User: The target is a DUF2325 domain-containing protein from Nitrospinota, possibly just one domain of it, and the binder is an antibody Fv.

Target sequence: MSVAIIGGLDRLKRSYERECRNRGFDARVFSQRIPNMARRMDGVNRILIFTGTVAHPMVTEAVRVAKENNIPVDRCHSSSISALKRCLSGLI

Starting heavy (HC) and light (LC) chains: VH: QVQLLQGGAGLLKPSETLSLTCAVYGGSLDDYFWSWIRQPPGKGLEWIGEIFGGEVTDYNPSLESRISISVDTSKNQVFLRVRFVTAADTAVYFCSGIMYDGPYGIKVDIWGQGTMVTVSS VL: DIVMTQSPLSLPVTPGEPASISCRSSQSLVDNNGINYLVWYLQKPGQAPHLLIYLASNRFSGVPGRFSGSGSGTDFTLKISRVEVEDVGVYYCMQLLQGPLTFGQGTKLEIK

What is the site like?

Expert: It spans a loop bearing target Q32 and R33, a helical stretch from H56 to K67, and strand residues including V73 and R75. Numbering runs sequentially along each chain, without an antibody scheme. All structures and binding changes here are computed, not observed.

User: HC F52 in CDR-H2 rests against target V59, T60 and V63. Would HC F52I be expected to raise or lower binding?

Expert: Lower it sharply, most likely. The mutant cannot be placed reliably on the target. Branched isoleucine probably cannot cover this helix surface as a flat ring does.

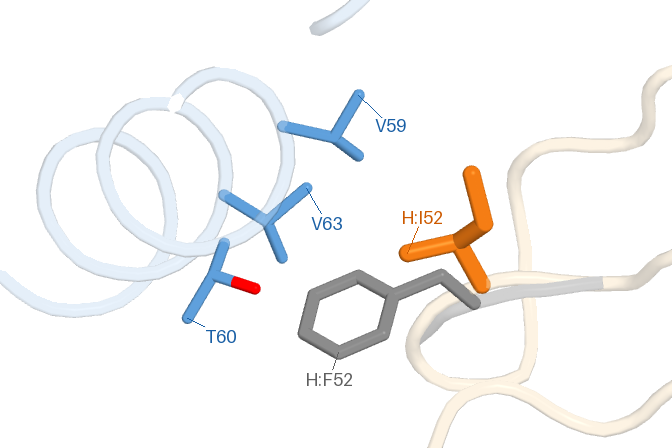
HC F52I, overlaid on the earlier design's pose, by target V59, T60 and V63, with the old side chain gray, the new orange and target residues blue. In every panel, a dashed line is a polar contact in that particular model; some don't hold up in repeat predictions, and the text doesn't count them.

User: HC E55 has a backbone hydrogen bond to target R75, HC V56 contacts I49, and LC N32 in CDR-L1 packs and hydrogen-bonds with Q32. After HC E55Y, HC V56L and LC N32S, does predicted binding go down?

Expert: No, predicted binding goes up, making this mutant the incumbent. HC Y55 lies against target V73, HC L56 still meets I49, LC S32 keeps the hydrogen bonding, and HC T57 gains a backbone bond to T51. Added hydrophobic contact may help, but no swap can be credited alone.

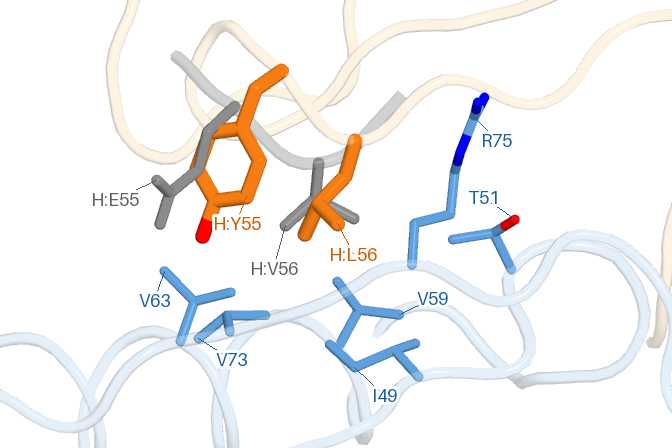
HC V56L and E55Y with target I49, V73 and R75.

User: HC P103 in CDR-H3 leans on target R33. Would you expect HC P103M to loosen the hold?

Expert: No, the predicted hold is about the same, so the incumbent stays. Methionine reaches target M37, P57, M58 and E61, and both packs and forms a backbone bond with R33. However, HC F33 loses target T60, and HC T57 and D58 lose T51, perhaps cancelling the gain.

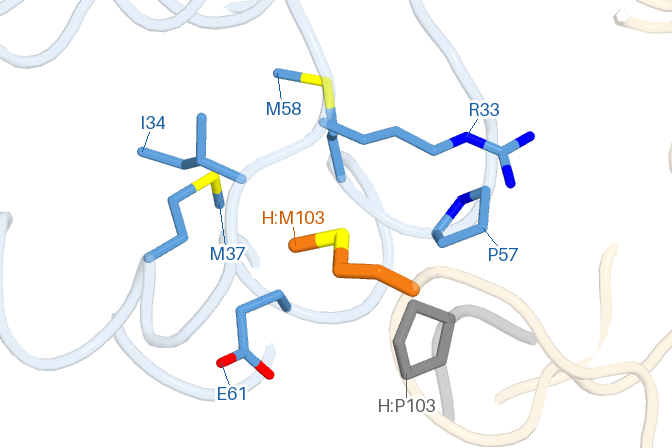
HC P103M with target R33, M37, P57, M58 and E61.

User: LC L101 in CDR-L3 only grazes target H56. Would LC L101M be expected to raise or lower binding?

Expert: Neither; predicted binding stays about level, and the swap is not kept. Methionine does settle against target H56, but HC F33, E50 and Y100 already surround it, so more contact may add little.

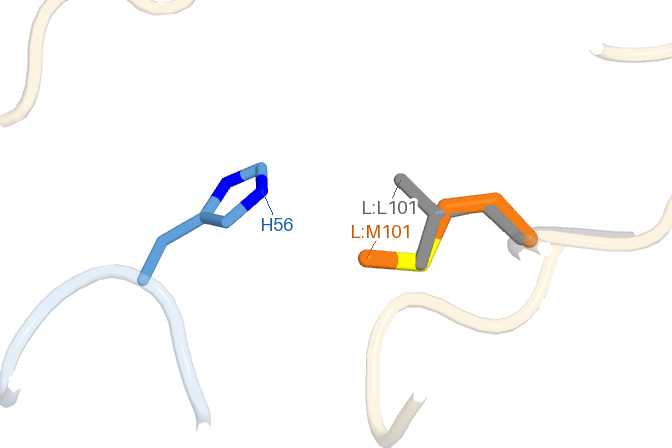
LC L101M beside target H56.

User: Back to HC F52, on target V59, T60 and V63. After HC F52W, does computed binding go down?

Expert: Yes, predicted binding drops steeply, and no dependable bound arrangement emerges. Tryptophan is probably too bulky. Taken with isoleucine, this suggests that shape matters here beyond hydrophobicity.

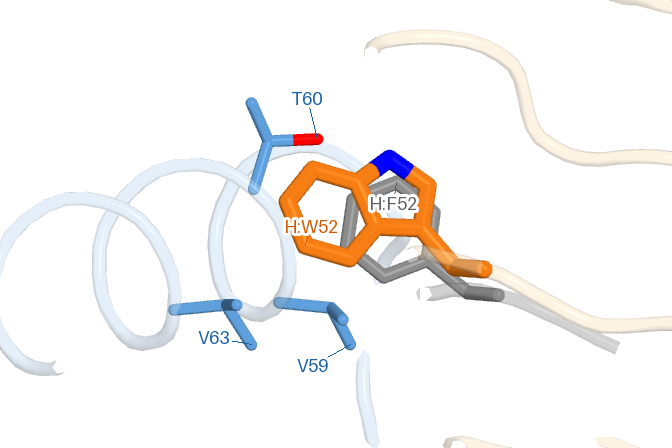
HC F52W with target V59, T60 and V63.

User: LC Y37 in CDR-L1 sits on target A55. Would you expect LC Y37D to loosen the hold?

Expert: No, it is predicted to tighten it greatly, and this becomes the incumbent. Aspartate forms a salt bridge with target R33, and HC P103 gains a backbone bond to that arginine. The charge pairing apparently outweighs the contacts lost with target T51 and T60.

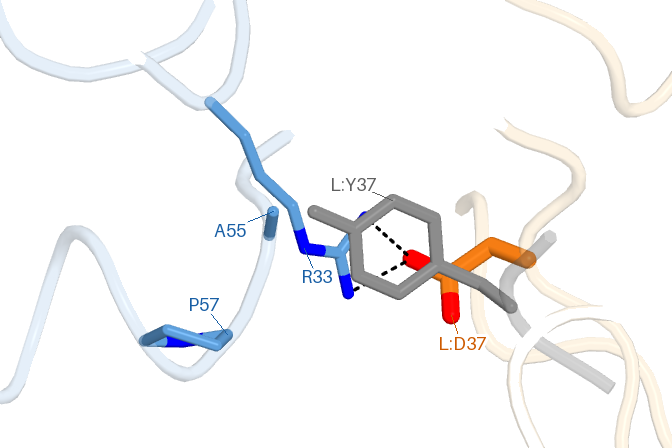
LC Y37D with target R33, A55 and P57.

User: HC Y55 contacts target V73 and R75, LC D31 touches Q32, and LC D37 pairs with R33. Would HC Y55G, LC D31N and LC D37L be expected to raise or lower binding?

Expert: Lower it considerably, most likely, and the mutant's placement is uncertain. An aromatic ring and the negative charges near target R33 disappear together, so any of these could be responsible.

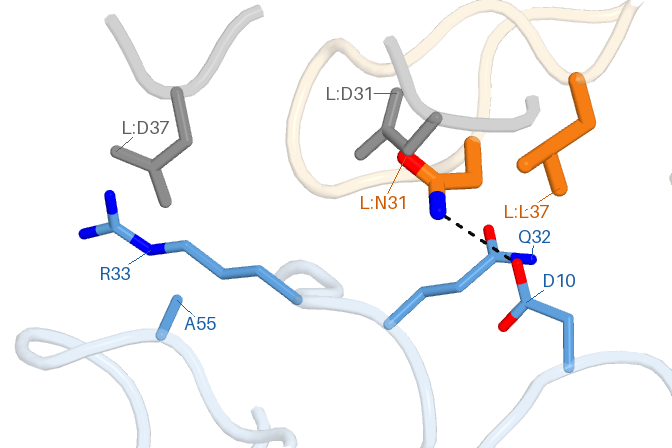
LC D31N and D37L with target Q32, R33 and A55.

User: With HC Y55 on target V73 and R75, HC L56 skimming the nearby surface and LC D37 paired with R33, does modelled binding go down after HC Y55L, HC L56V and LC D37F?

Expert: Yes, far down in the prediction. HC L55 hardly reaches the strand, HC V56 meets target V59, and LC F37 rests on A55 and P57. Both the salt bridge and HC P103's backbone bond to R33 vanish, a plausible cause, though the HC swaps may contribute.

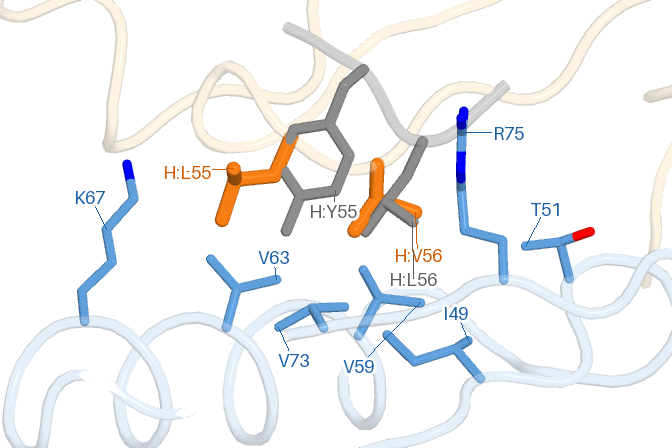
HC L56V and Y55L with target V59, V73 and R75.

User: HC Y104 in CDR-H3 lies against target R33. Would you expect HC Y104D to loosen the hold?

Expert: Yes, the modelled hold loosens greatly. This aspartate finds no lasting contact, although LC D31, N33 and I35 pick up interactions with target R33. The arginine seems to need a ring's broad face here more than another nearby charge.

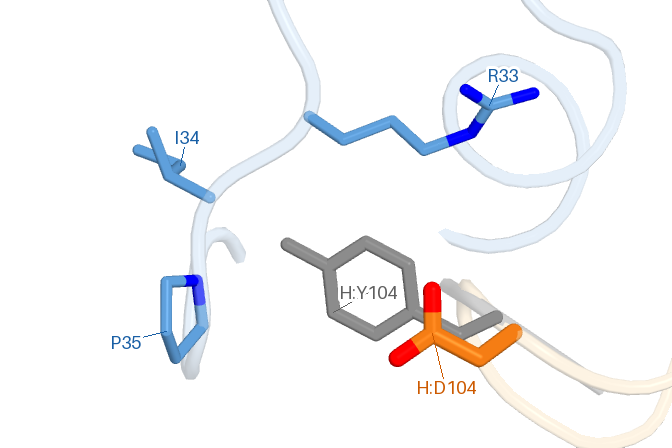
HC Y104D with target R33, I34 and P35.

User: HC P103 now has a backbone bond to target R33. On this incumbent, would HC P103M be expected to raise or lower binding?

Expert: Raise it, most likely, so the mutant takes over as incumbent. Methionine keeps that bond and packs against target R33, M37, P57, M58 and E61, while LC I35 also meets R33. The T51 and T60 contacts it previously cost are already gone with LC Y37D, which may be why it now pays.

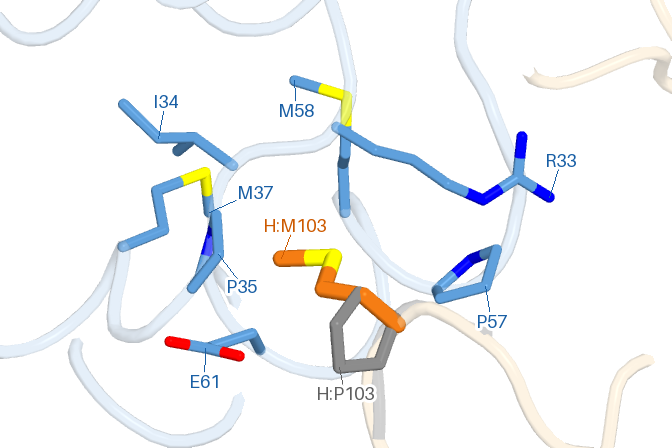
HC P103M with target R33, M37, P57, M58 and E61.

User: HC T57 in CDR-H2 hydrogen-bonds to target R75. After HC T57I, is binding predicted to go down?

Expert: Yes, computed binding falls. Isoleucine has no hydroxyl and only brushes target R75. HC Y55 and L56 gain some packing, but apparently too little to replace the polar contact.

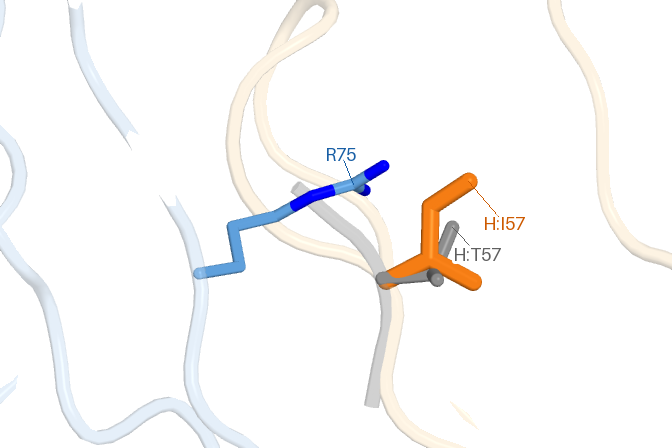
HC T57I beside target R75.

User: LC D37 has its salt bridge to target R33. Would you expect LC D37Q to loosen the hold?

Expert: Yes, the predicted hold is much looser, with no trustworthy docking. Glutamine is polar but neutral and longer, so this lone swap suggests that the short, charged side chain is what counts.

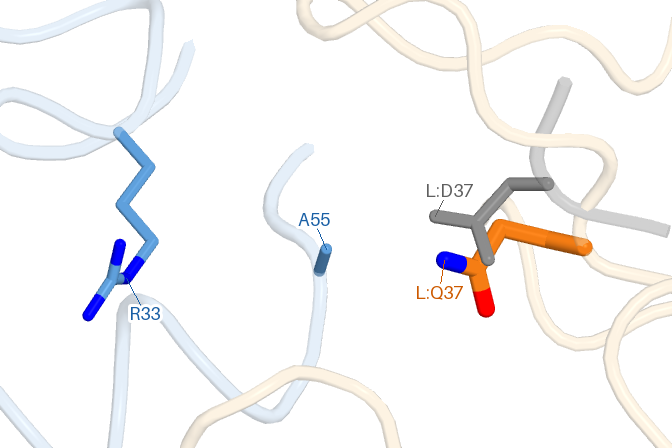
LC D37Q with target R33 and A55.

User: HC E50 in CDR-H2 packs and hydrogen-bonds with target H56, HC L56 touches R75, and LC S32 bonds to Q32. Would HC E50P, HC L56M and LC S32R be expected to raise or lower binding?

Expert: Lower it greatly, most likely. LC R32 gains a salt bridge to target D10, and HC M56 meets T51 and V59. But proline scarcely reaches H56, and HC Y100 loses its hydrogen bond there too. Stripping the histidine of polar partners may explain the drop, though no swap is isolated.

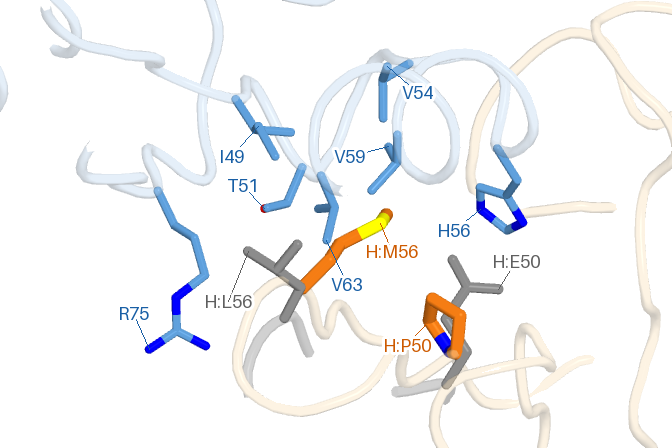
HC L56M and E50P with target T51, H56, V59 and R75.

User: HC M103 spans target R33, M37, P57, M58 and E61. After HC M103A, does modelled binding go down?

Expert: Yes, it is predicted to. Alanine retains the backbone bond to target R33 but loses the packing, suggesting that methionine's benefit comes from its long side chain.

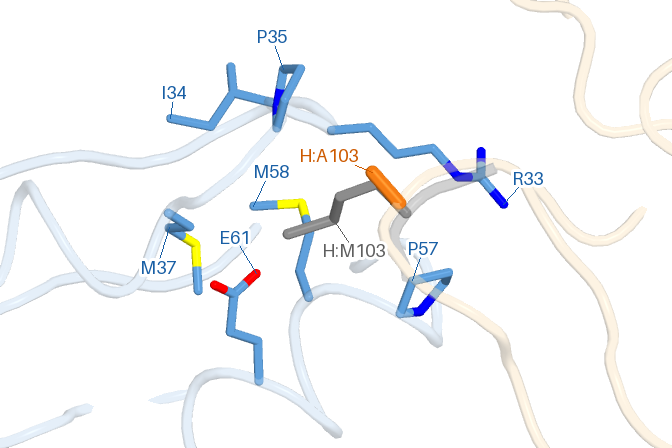
HC M103A with target R33, M37, P57, M58 and E61.

User: HC D30 in CDR-H1 grazes target K67, HC F52 covers V59, T60 and V63, and HC Y55 has a backbone bond to R75. Would you expect HC D30F, F52Y and Y55F to loosen the hold?

Expert: No, the modelled hold is essentially unchanged, and the incumbent remains. HC F30 makes no stable contact, HC Y52 covers the same helix patch, and HC F55 keeps the backbone bond and touches target V73. Similar rings seem tolerated, although opposing effects could be hidden.

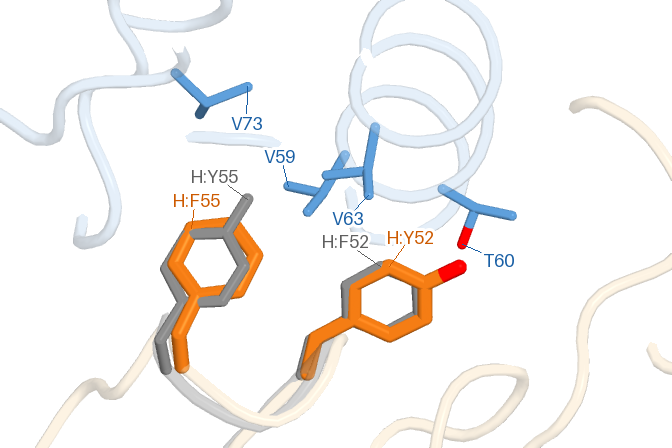
HC F52Y and Y55F with target V59, T60, V63 and V73.

User: HC Y100 in CDR-H3 bonds to target H56 and packs on it and P57, HC Y104 lies against R33, and LC D31 touches Q32. Would HC Y100V, HC Y104H and LC D31Y be expected to raise or lower binding?

Expert: Lower it markedly, most likely. HC V100 keeps the packing without the hydrogen bond, HC H104 hardly meets target R33, and HC M103 loses M37. LC Y31 reaches R33 and A55, which seemingly cannot compensate, but the swaps' shares are unresolved.

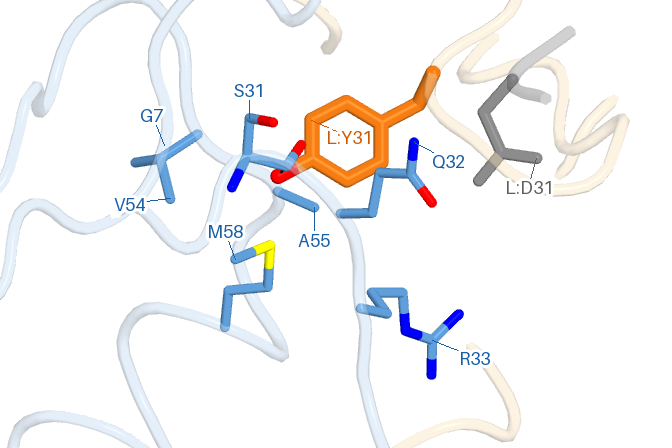
LC D31Y with target Q32, R33 and A55.

User: Which design comes out best, and what does this target want?

Expert: The incumbent carries HC E55Y, V56L and P103M with LC N32S and Y37D. It is predicted to bind far better than the start, with a confidently modelled interface.

Its sequences: VH: QVQLLQGGAGLLKPSETLSLTCAVYGGSLDDYFWSWIRQPPGKGLEWIGEIFGGYLTDYNPSLESRISISVDTSKNQVFLRVRFVTAADTAVYFCSGIMYDGMYGIKVDIWGQGTMVTVSS VL: DIVMTQSPLSLPVTPGEPASISCRSSQSLVDSNGINDLVWYLQKPGQAPHLLIYLASNRFSGVPGRFSGSGSGTDFTLKISRVEVEDVGVYYCMQLLQGPLTFGQGTKLEIK

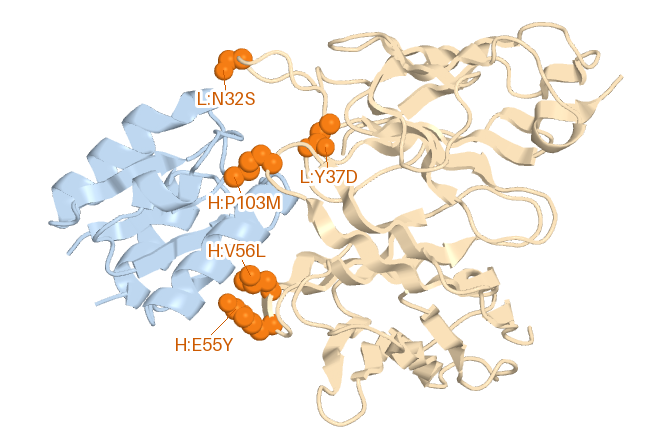
The whole final complex, with the target pale blue, the binder pale orange and side chains that differ from the start as orange spheres.

The predictions favor enclosing target R33 with aspartate at LC 37, tyrosine at HC 104 and, once that aspartate is present, methionine at HC 103, reaching toward M37 and M58. They favor a phenylalanine-sized ring at HC 52 over target V59, T60 and V63, and threonine at HC 57 for R75. With less certainty, since the evidence comes from combined swaps, they favor an aromatic at HC 55 and keeping HC E50 and Y100 as polar partners for target H56.

They disfavor neutralizing LC 37, placing an acid at HC 104, shortening HC 103 to alanine, or using isoleucine or tryptophan at HC 52. Extra contact alone, as at LC 101, need not improve predicted binding.